Q: The target is ferrous iron transport protein A from Campylobacter.

Target sequence: MNLTELDKDQKAILKSIDGEQSTKRRLRSFGLDVGSQIQIKQKSISDLNIELSSEFGLIALRKEEAQMIECEPIKQ

Starting minibinder: SRRERQKALARALAELFFKANPGLSPEQRAELLAFLDRKIEEYLINPEKLQSSGGERVAADMLINRWMQEWKAAQQ

This is the structural model for those sequences.
């Protein structure tokens, strides 16, 4: 499933990051890579962006970028 | 200007917020708009507080969404 399919406060492990290498490199600079654990903190009322937390802080992503990230939900 | 762009974005997001919260009085709506204006004046020069894939617009969208949720929580 992709990141946009998670609900607020759900935790997940990143399984793949699709797209161009420049996009992958930028996400890695925020601390997002395969195997990272994240939690959804909010989805904007505009439905254009999401905010998640990682061990390195809060990260805001465009919906289009979040759709390129596959993840596996963590129970609870 | 950046200030004007962020204030325009805040008004657009507040309109969506008002539709999602139809029980707010005209006074409460004015209070939210004034609150957002104060927050933008206070934080305009620090868009870097949130790591963002889309720069100022994405960061402002998510930050304004957080401010509206904080304001709503304070209304209890």
């Amino acid at each position: 499933m992709n990141l946009t399919e998670l609900d607020k406060d759900q935790k997940a492990i990143l399984k793949s990051i699709d797209g161009e290498q420049s996009t992958k490199r930028r996400l890695r600079s925020f601390g997002l890579d395969v195997g990272s654990q994240i939690q959804i903190k909010q989805k904007s009322i505009s439905d254009l962006n999401i905010e998640l937390s990682s061990e390195f802080g809060l990260i805001a992503l465009r919906k289009e970028e979040a759709q390129m990230i596959e993840c596996e939900p963590i129970k609870q | 200007s950046r200030r004007e762009r962020q204030k325009a974005l805040a008004r657009a997001l507040a309109e969506l917020f008002f539709k999602a919260n139809p029980g707010l009085s005209p006074e409460q709506r004015a209070e939210l708009l004034a609150f957002l204006d104060r927050k933008i004046e206070e934080y305009l020069i620090n868009p870097e507080k949130l790591q963002s894939s889309g720069g100022e617009r994405v960061a402002a969208d998510m930050l304004i969404n957080r401010w509206m949720q904080e304001w709503k929580a304070a209304q209890q």

A: All structures and binding outcomes here are computational estimates, and none has been measured.

Q: Binder F17 rests on target I45, while binder N65 touches target S44 and hydrogen-bonds to the I45 backbone. Is predicted binding preserved, improved, or reduced following F17L and N65V?

A: Greatly reduced, with no reliable bound structure. Valine's side chain cannot make that hydrogen bond, and leucine offers less surface than phenylalanine, but either mutation could be responsible.

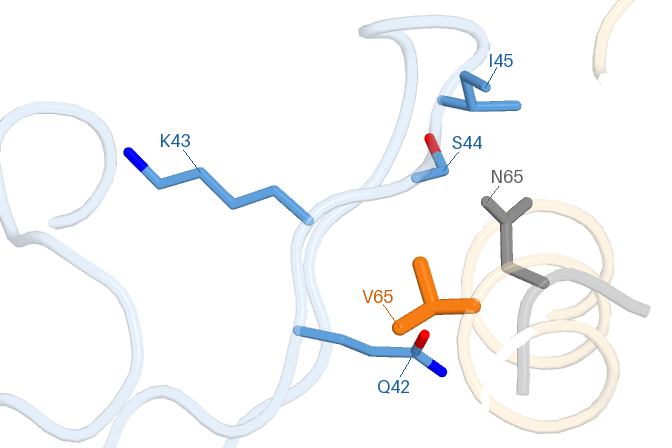
N65V is overlaid on the starting pose, with the old side chain gray, the new one orange, and target Q42, K43, S44 and I45 blue. In every panel, a dashed line is a polar contact in that particular model; the text goes by what most predictions agree on, which may be fewer bonds.

Q: Binder L16, in the first helix, lies against target I45 and S46. Does L16F make it bind better?

A: No, it is predicted to bind worse. The ring touches the same residues, and binder M62 gains contact with target K43, so the contacts don't explain the decline.

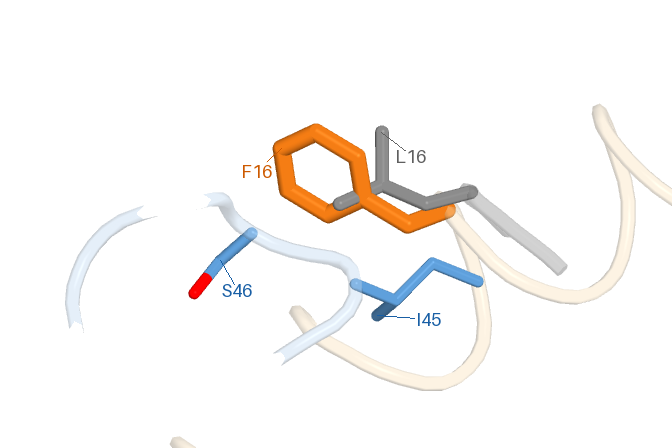
L16F is shown beside target I45 and S46.

Q: Binder D61, in the third helix, hydrogen-bonds to target S44, S46 and N49. Would you expect D61S to help engagement?

A: No, it should hinder engagement severely, and the binder's placement becomes uncertain. Serine is probably too short to span the polar groups that aspartate's carboxylate reaches.

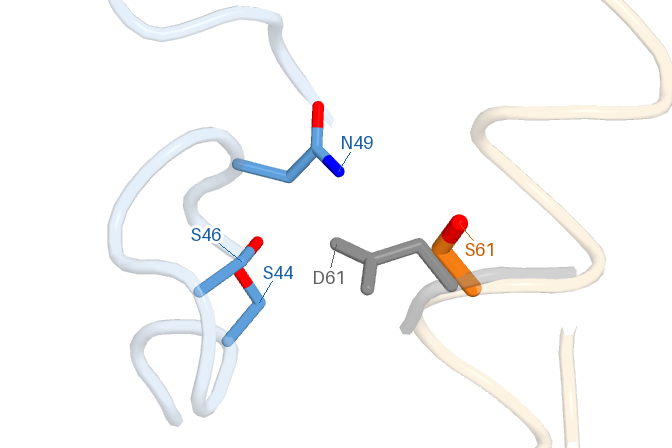
D61S is shown with target S44, S46 and N49.

Q: What happens to predicted binding when D61P replaces that same hydrogen-bonding aspartate?

A: It drops sharply, leaving no convincing complex. Proline's side chain cannot accept hydrogen bonds, and it may also distort the helix.

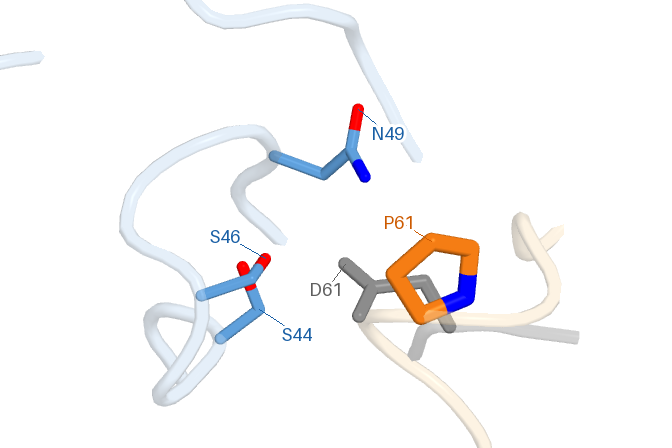
D61P is overlaid on the starting pose near target S44, S46 and N49.

Q: Does D61Y, facing those same serines and asparagine, improve binding?

A: No, modelled binding is far worse, without a dependable pose. Tyrosine has a hydroxyl, but its bulky ring probably cannot position it where the carboxylate sits.

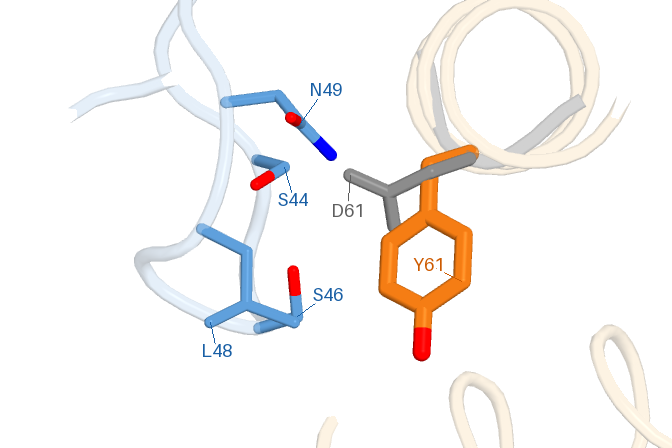
D61Y is overlaid on the starting pose near target S44, S46, L48 and N49.

Q: Binder loop residue S53 hydrogen-bonds to target E65 and the backbone of A60 and R62. Binder M62, in the third helix, nestles among target Q42, S44, N49, I50, E51 and A60. Should S53T with M62E help?

A: No, the pair should hurt badly, and no clear binding mode emerges. Burying a negative charge near target E51 is plausibly costly, though S53T may contribute.

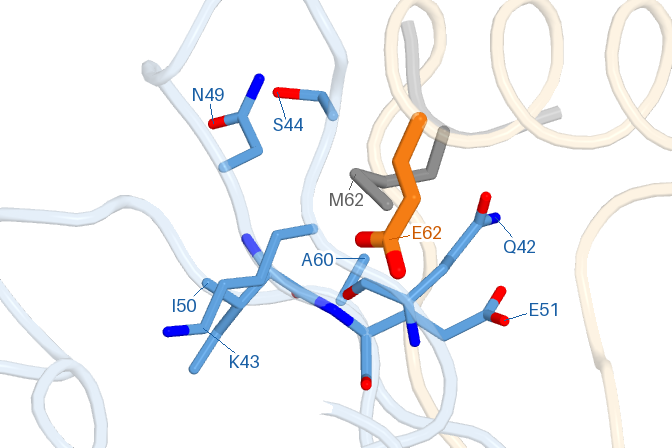
M62E is overlaid on the starting pose near target Q42, I50, E51 and A60.

Q: D61G and M62Q change both the hydrogen-bonding aspartate and that nestled methionine. Is binding preserved, improved, or reduced?

A: Much reduced in the prediction, with no trustworthy arrangement. Glycine removes the carboxylate and glutamine makes a packing residue polar, but their effects cannot be separated.

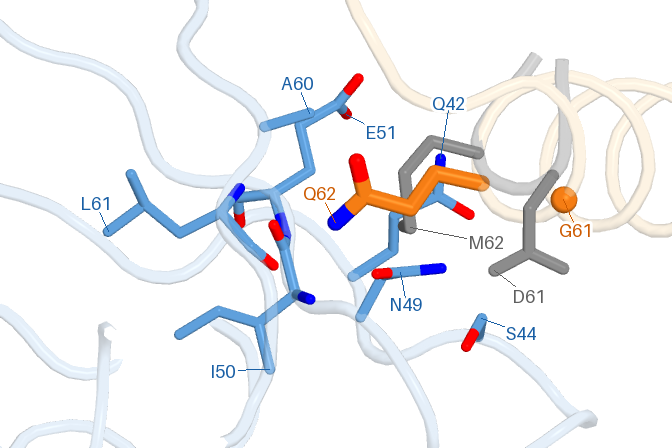
M62Q and D61G are overlaid on the starting pose near target Q42, S44, N49 and E51.

Q: Does M62I alone, in the pocket between target Q42 and A60, make the binder bind better?

A: Yes, predicted binding rises greatly, and this becomes the incumbent. Isoleucine keeps the backbone hydrogen bond to target Q42 and all the packing except against S44, while binder L13 gains contact with target S46. A compact, less flexible hydrophobic side chain may fit these strands with less loss of freedom.

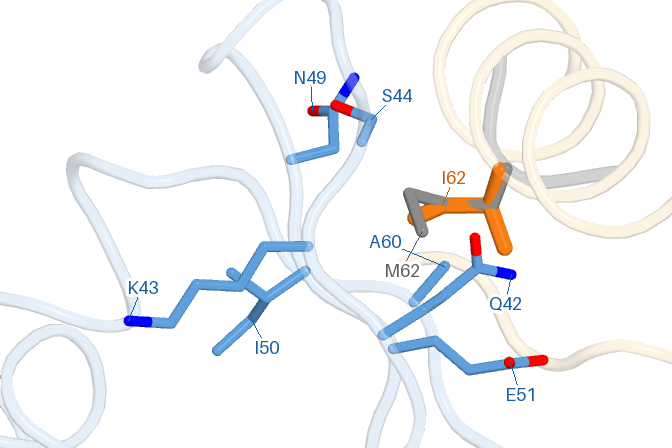
M62I is shown among target Q42, N49, I50, E51 and A60.

Q: In the third helix, binder V58 touches target N49, A60 and R62, and binder R66 forms a salt bridge with target E51. Would you expect V58Q with R66Q to help?

A: No, they should hinder engagement. Binder Q58 hydrogen-bonds to target N49 but leaves R62, and binder Q66 only grazes target Q42. The binder's loop also loses packing on target I59 and backbone bonds to L58 and A60. The missing salt bridge may matter, but this round doesn't isolate it.

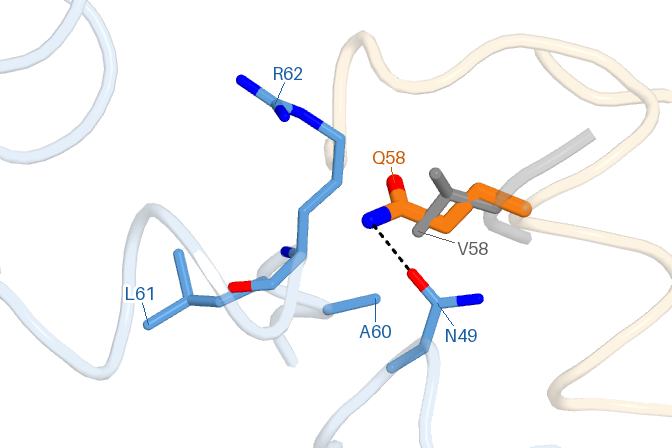
V58Q is shown with target N49, A60, L61 and R62.

Q: In the incumbent, loop residue Q51 touches target F30 and pairs with the backbone of L58 and A60. Binder N65 touches target S44 and hydrogen-bonds to Q42 and the I45 backbone. How does predicted binding respond to Q51I with N65T?

A: It improves, and both join M62I in the incumbent. Binder I51 keeps those contacts and adds target I59. Binder T65 loses the bond to target Q42, keeps the one to I45, and packs against Q42, S44 and I45. Binder L13 and I62 stop packing against target S46 and Q42, respectively. Added nonpolar contact with the bonds to the target's backbone intact may explain the gain, though neither mutation can be credited alone.

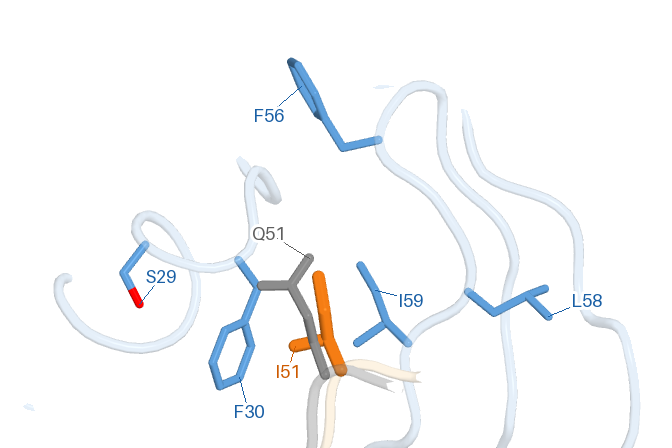
Q51I is shown beside target F30, L58 and I59.

Q: Binder I51 lies on target F30 and I59. Binder S53 now touches target F30 and L61 and hydrogen-bonds to R26, A60, R62 and E65. Does I51Q with S53T strengthen binding?

A: No, computed binding weakens. Binder Q51 still reaches target F30 and I59. Binder T53 shifts its packing to target L27, L61 and E65 and loses the bonds to R26 and R62. Binder F17 and L50 lose contacts too. Threonine's extra methyl may crowd the loop, although the reversion could also contribute.

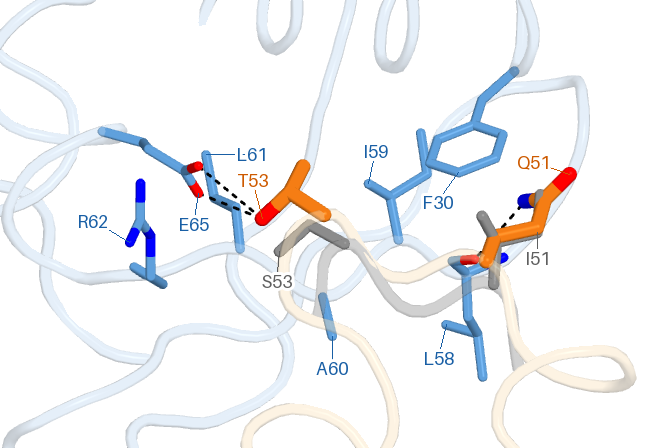
S53T and I51Q are shown with target F30, L58, A60, L61 and E65.

Q: Binder V58 sits against target N49, A60 and R62. Would you expect V58F to help?

A: No, it should hinder engagement considerably. Phenylalanine loses target A60, binder I51 loses target I59, and binder S53 gives up its bond to target R26 and part of its bonding to A60. The ring seems too large, disturbing the neighboring loop.

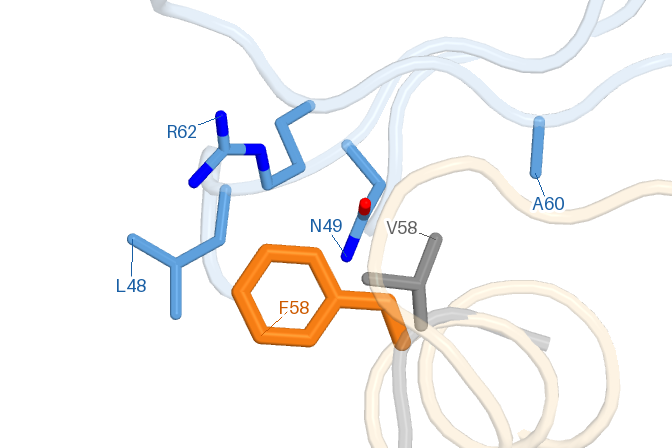
V58F is shown near target L48, N49, A60 and R62.

Q: Binder D61 still bonds to target S44, S46 and N49. Is binding preserved, improved, or reduced following D61Q?

A: Predicted binding is heavily reduced, with no settled pose. Glutamine is polar but longer and neutral, suggesting that this site depends on aspartate's reach, its charge, or both.

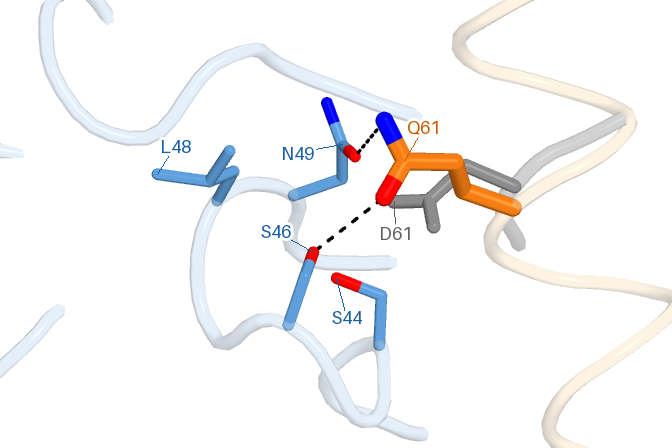
D61Q is shown with target S44, S46, L48 and N49.

Q: Binder L13, in the first helix, rests on target I45, while binder loop residue K49 only brushes target L58. Do L13I and K49A improve binding?

A: No, predicted binding is far worse. Binder I13 hardly reaches target I45, and binder A49 still just brushes target L58. Looser packing may contribute, but these small contact changes don't explain so large a drop.

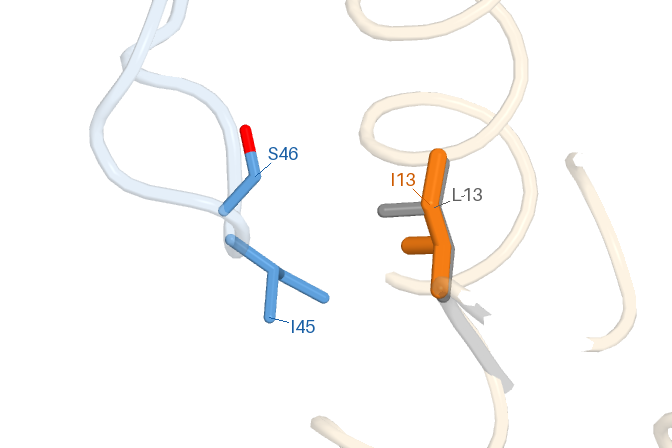
L13I is shown beside target I45 and S46.

Q: Binder T65 contacts target Q42, S44 and I45, hydrogen-bonding to the I45 backbone. Should T65L help engagement?

A: No, it should be a major hindrance, and no credible complex emerges. Like the earlier valine, leucine lacks a polar group, which suggests that the hydrogen bond matters.

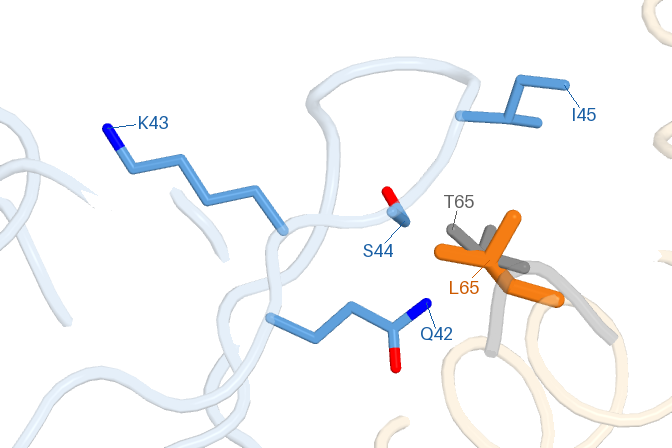
T65L is shown with target Q42, K43, S44 and I45.

Q: Is binding preserved, improved, or reduced when L13S replaces the binder leucine resting on target I45?

A: Reduced, according to the prediction. Serine makes only marginal contact, and binder T65 also stops packing against target I45. That isoleucine appears to need nonpolar cover.

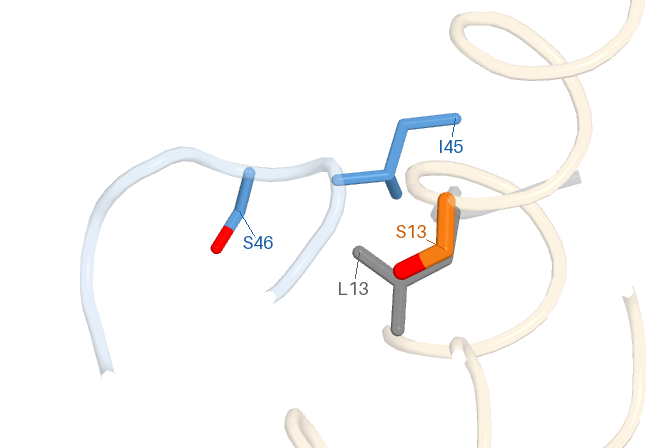
L13S is shown near target I45 and S46.

Q: Binder loop residue L50 lies along target L58, I59 and A60, and binder I62 sits against target N49, I50, E51 and A60. Does L50M with I62Y bind better?

A: No, modelled binding falls steeply, and the pose is unresolved. Tyrosine may overfill the pocket, though L50M is not tested separately.

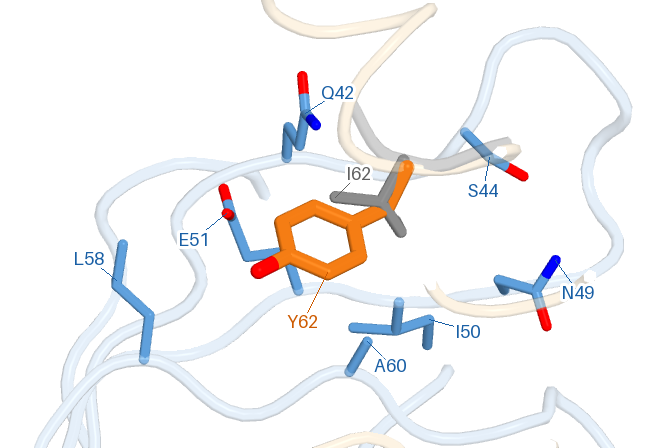
I62Y is shown among target N49, I50, E51 and A60.

Q: Would you expect L50I with I62F to help at those same packing sites?

A: No, they should strongly hinder engagement, again without a reliable structure. Phenylalanine lacks tyrosine's hydroxyl, so ring bulk is a plausible shared problem, but both variants also lose binder L50.

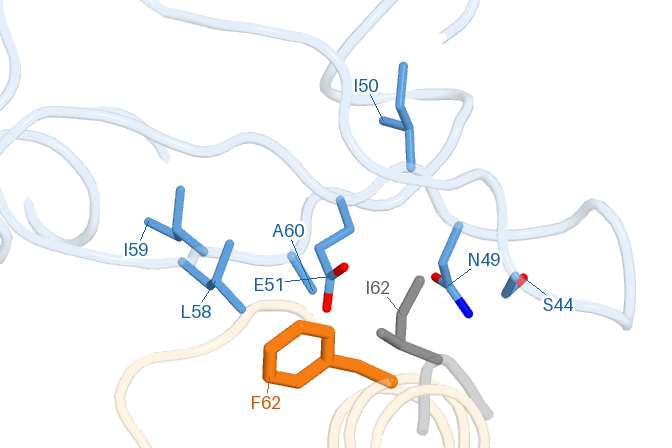
I62F is shown among target N49, I50, E51, L58 and A60.

Q: Binder M68, in the third helix, just skims target I45. Is predicted binding preserved, improved, or reduced following M68L?

A: Preserved at about the same level, so the incumbent stays. Leucine does pack against target I45, but may add little where other binder residues already provide cover.

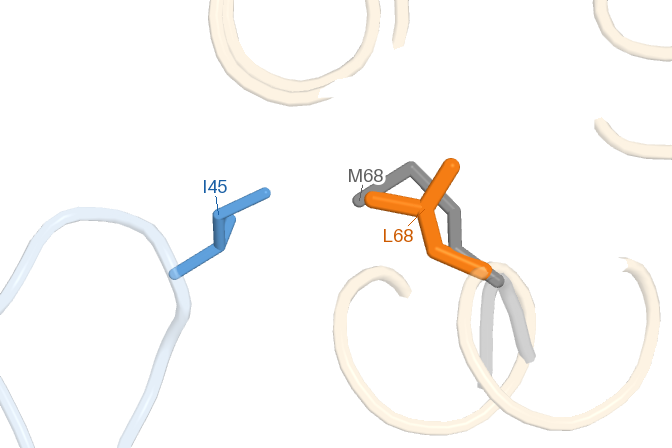
M68L is shown beside target I45.

Q: Which design is best overall?

A: The one carrying M62I, Q51I and N65T. It is predicted to bind far better than the start, with a confidently modelled interface.

Its sequence: SRRERQKALARALAELFFKANPGLSPEQRAELLAFLDRKIEEYLINPEKLISSGGERVAADILITRWMQEWKAAQQ

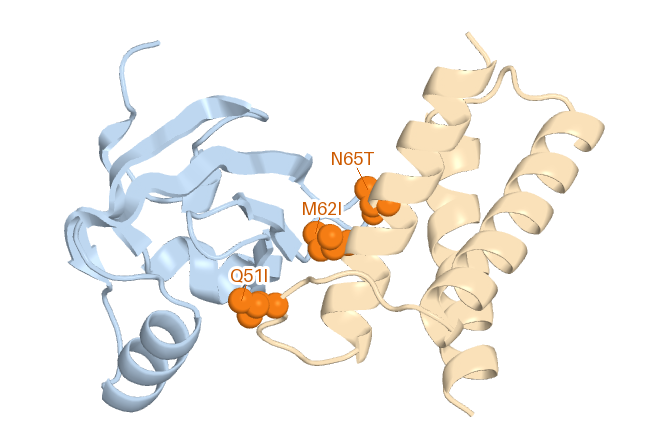
The final complex shows the target in pale blue and the binder in pale orange, with the Q51I, M62I and N65T side chains as orange spheres.

Q: What does this target want from a binder?

A: The predictions favor aspartate at binder position 61, bonding to target S44, S46 and N49, beside a compact hydrophobic isoleucine at binder 62. At binder 65 they favor a small polar residue, such as threonine, that bonds to the target's I45 backbone, while binder L13, L16 and F17 cover that isoleucine's side chain.

In the favored binder loop, hydrophobic L50 and I51 lie along the target strand from L58 to A60, binder I51 and S53 pair with its backbone, and the small serine also reaches target R26, R62 and E65. Binder V58 stays small, and binder R66 keeps its salt bridge to target E51.

The predictions argue against replacing binder D61, putting phenylalanine at 16 or 58, shrinking L13 to serine, or making 65 purely nonpolar. Polar or aromatic residues at binder 62 and threonine at 53 also look unfavorable, though that evidence comes only from paired mutations.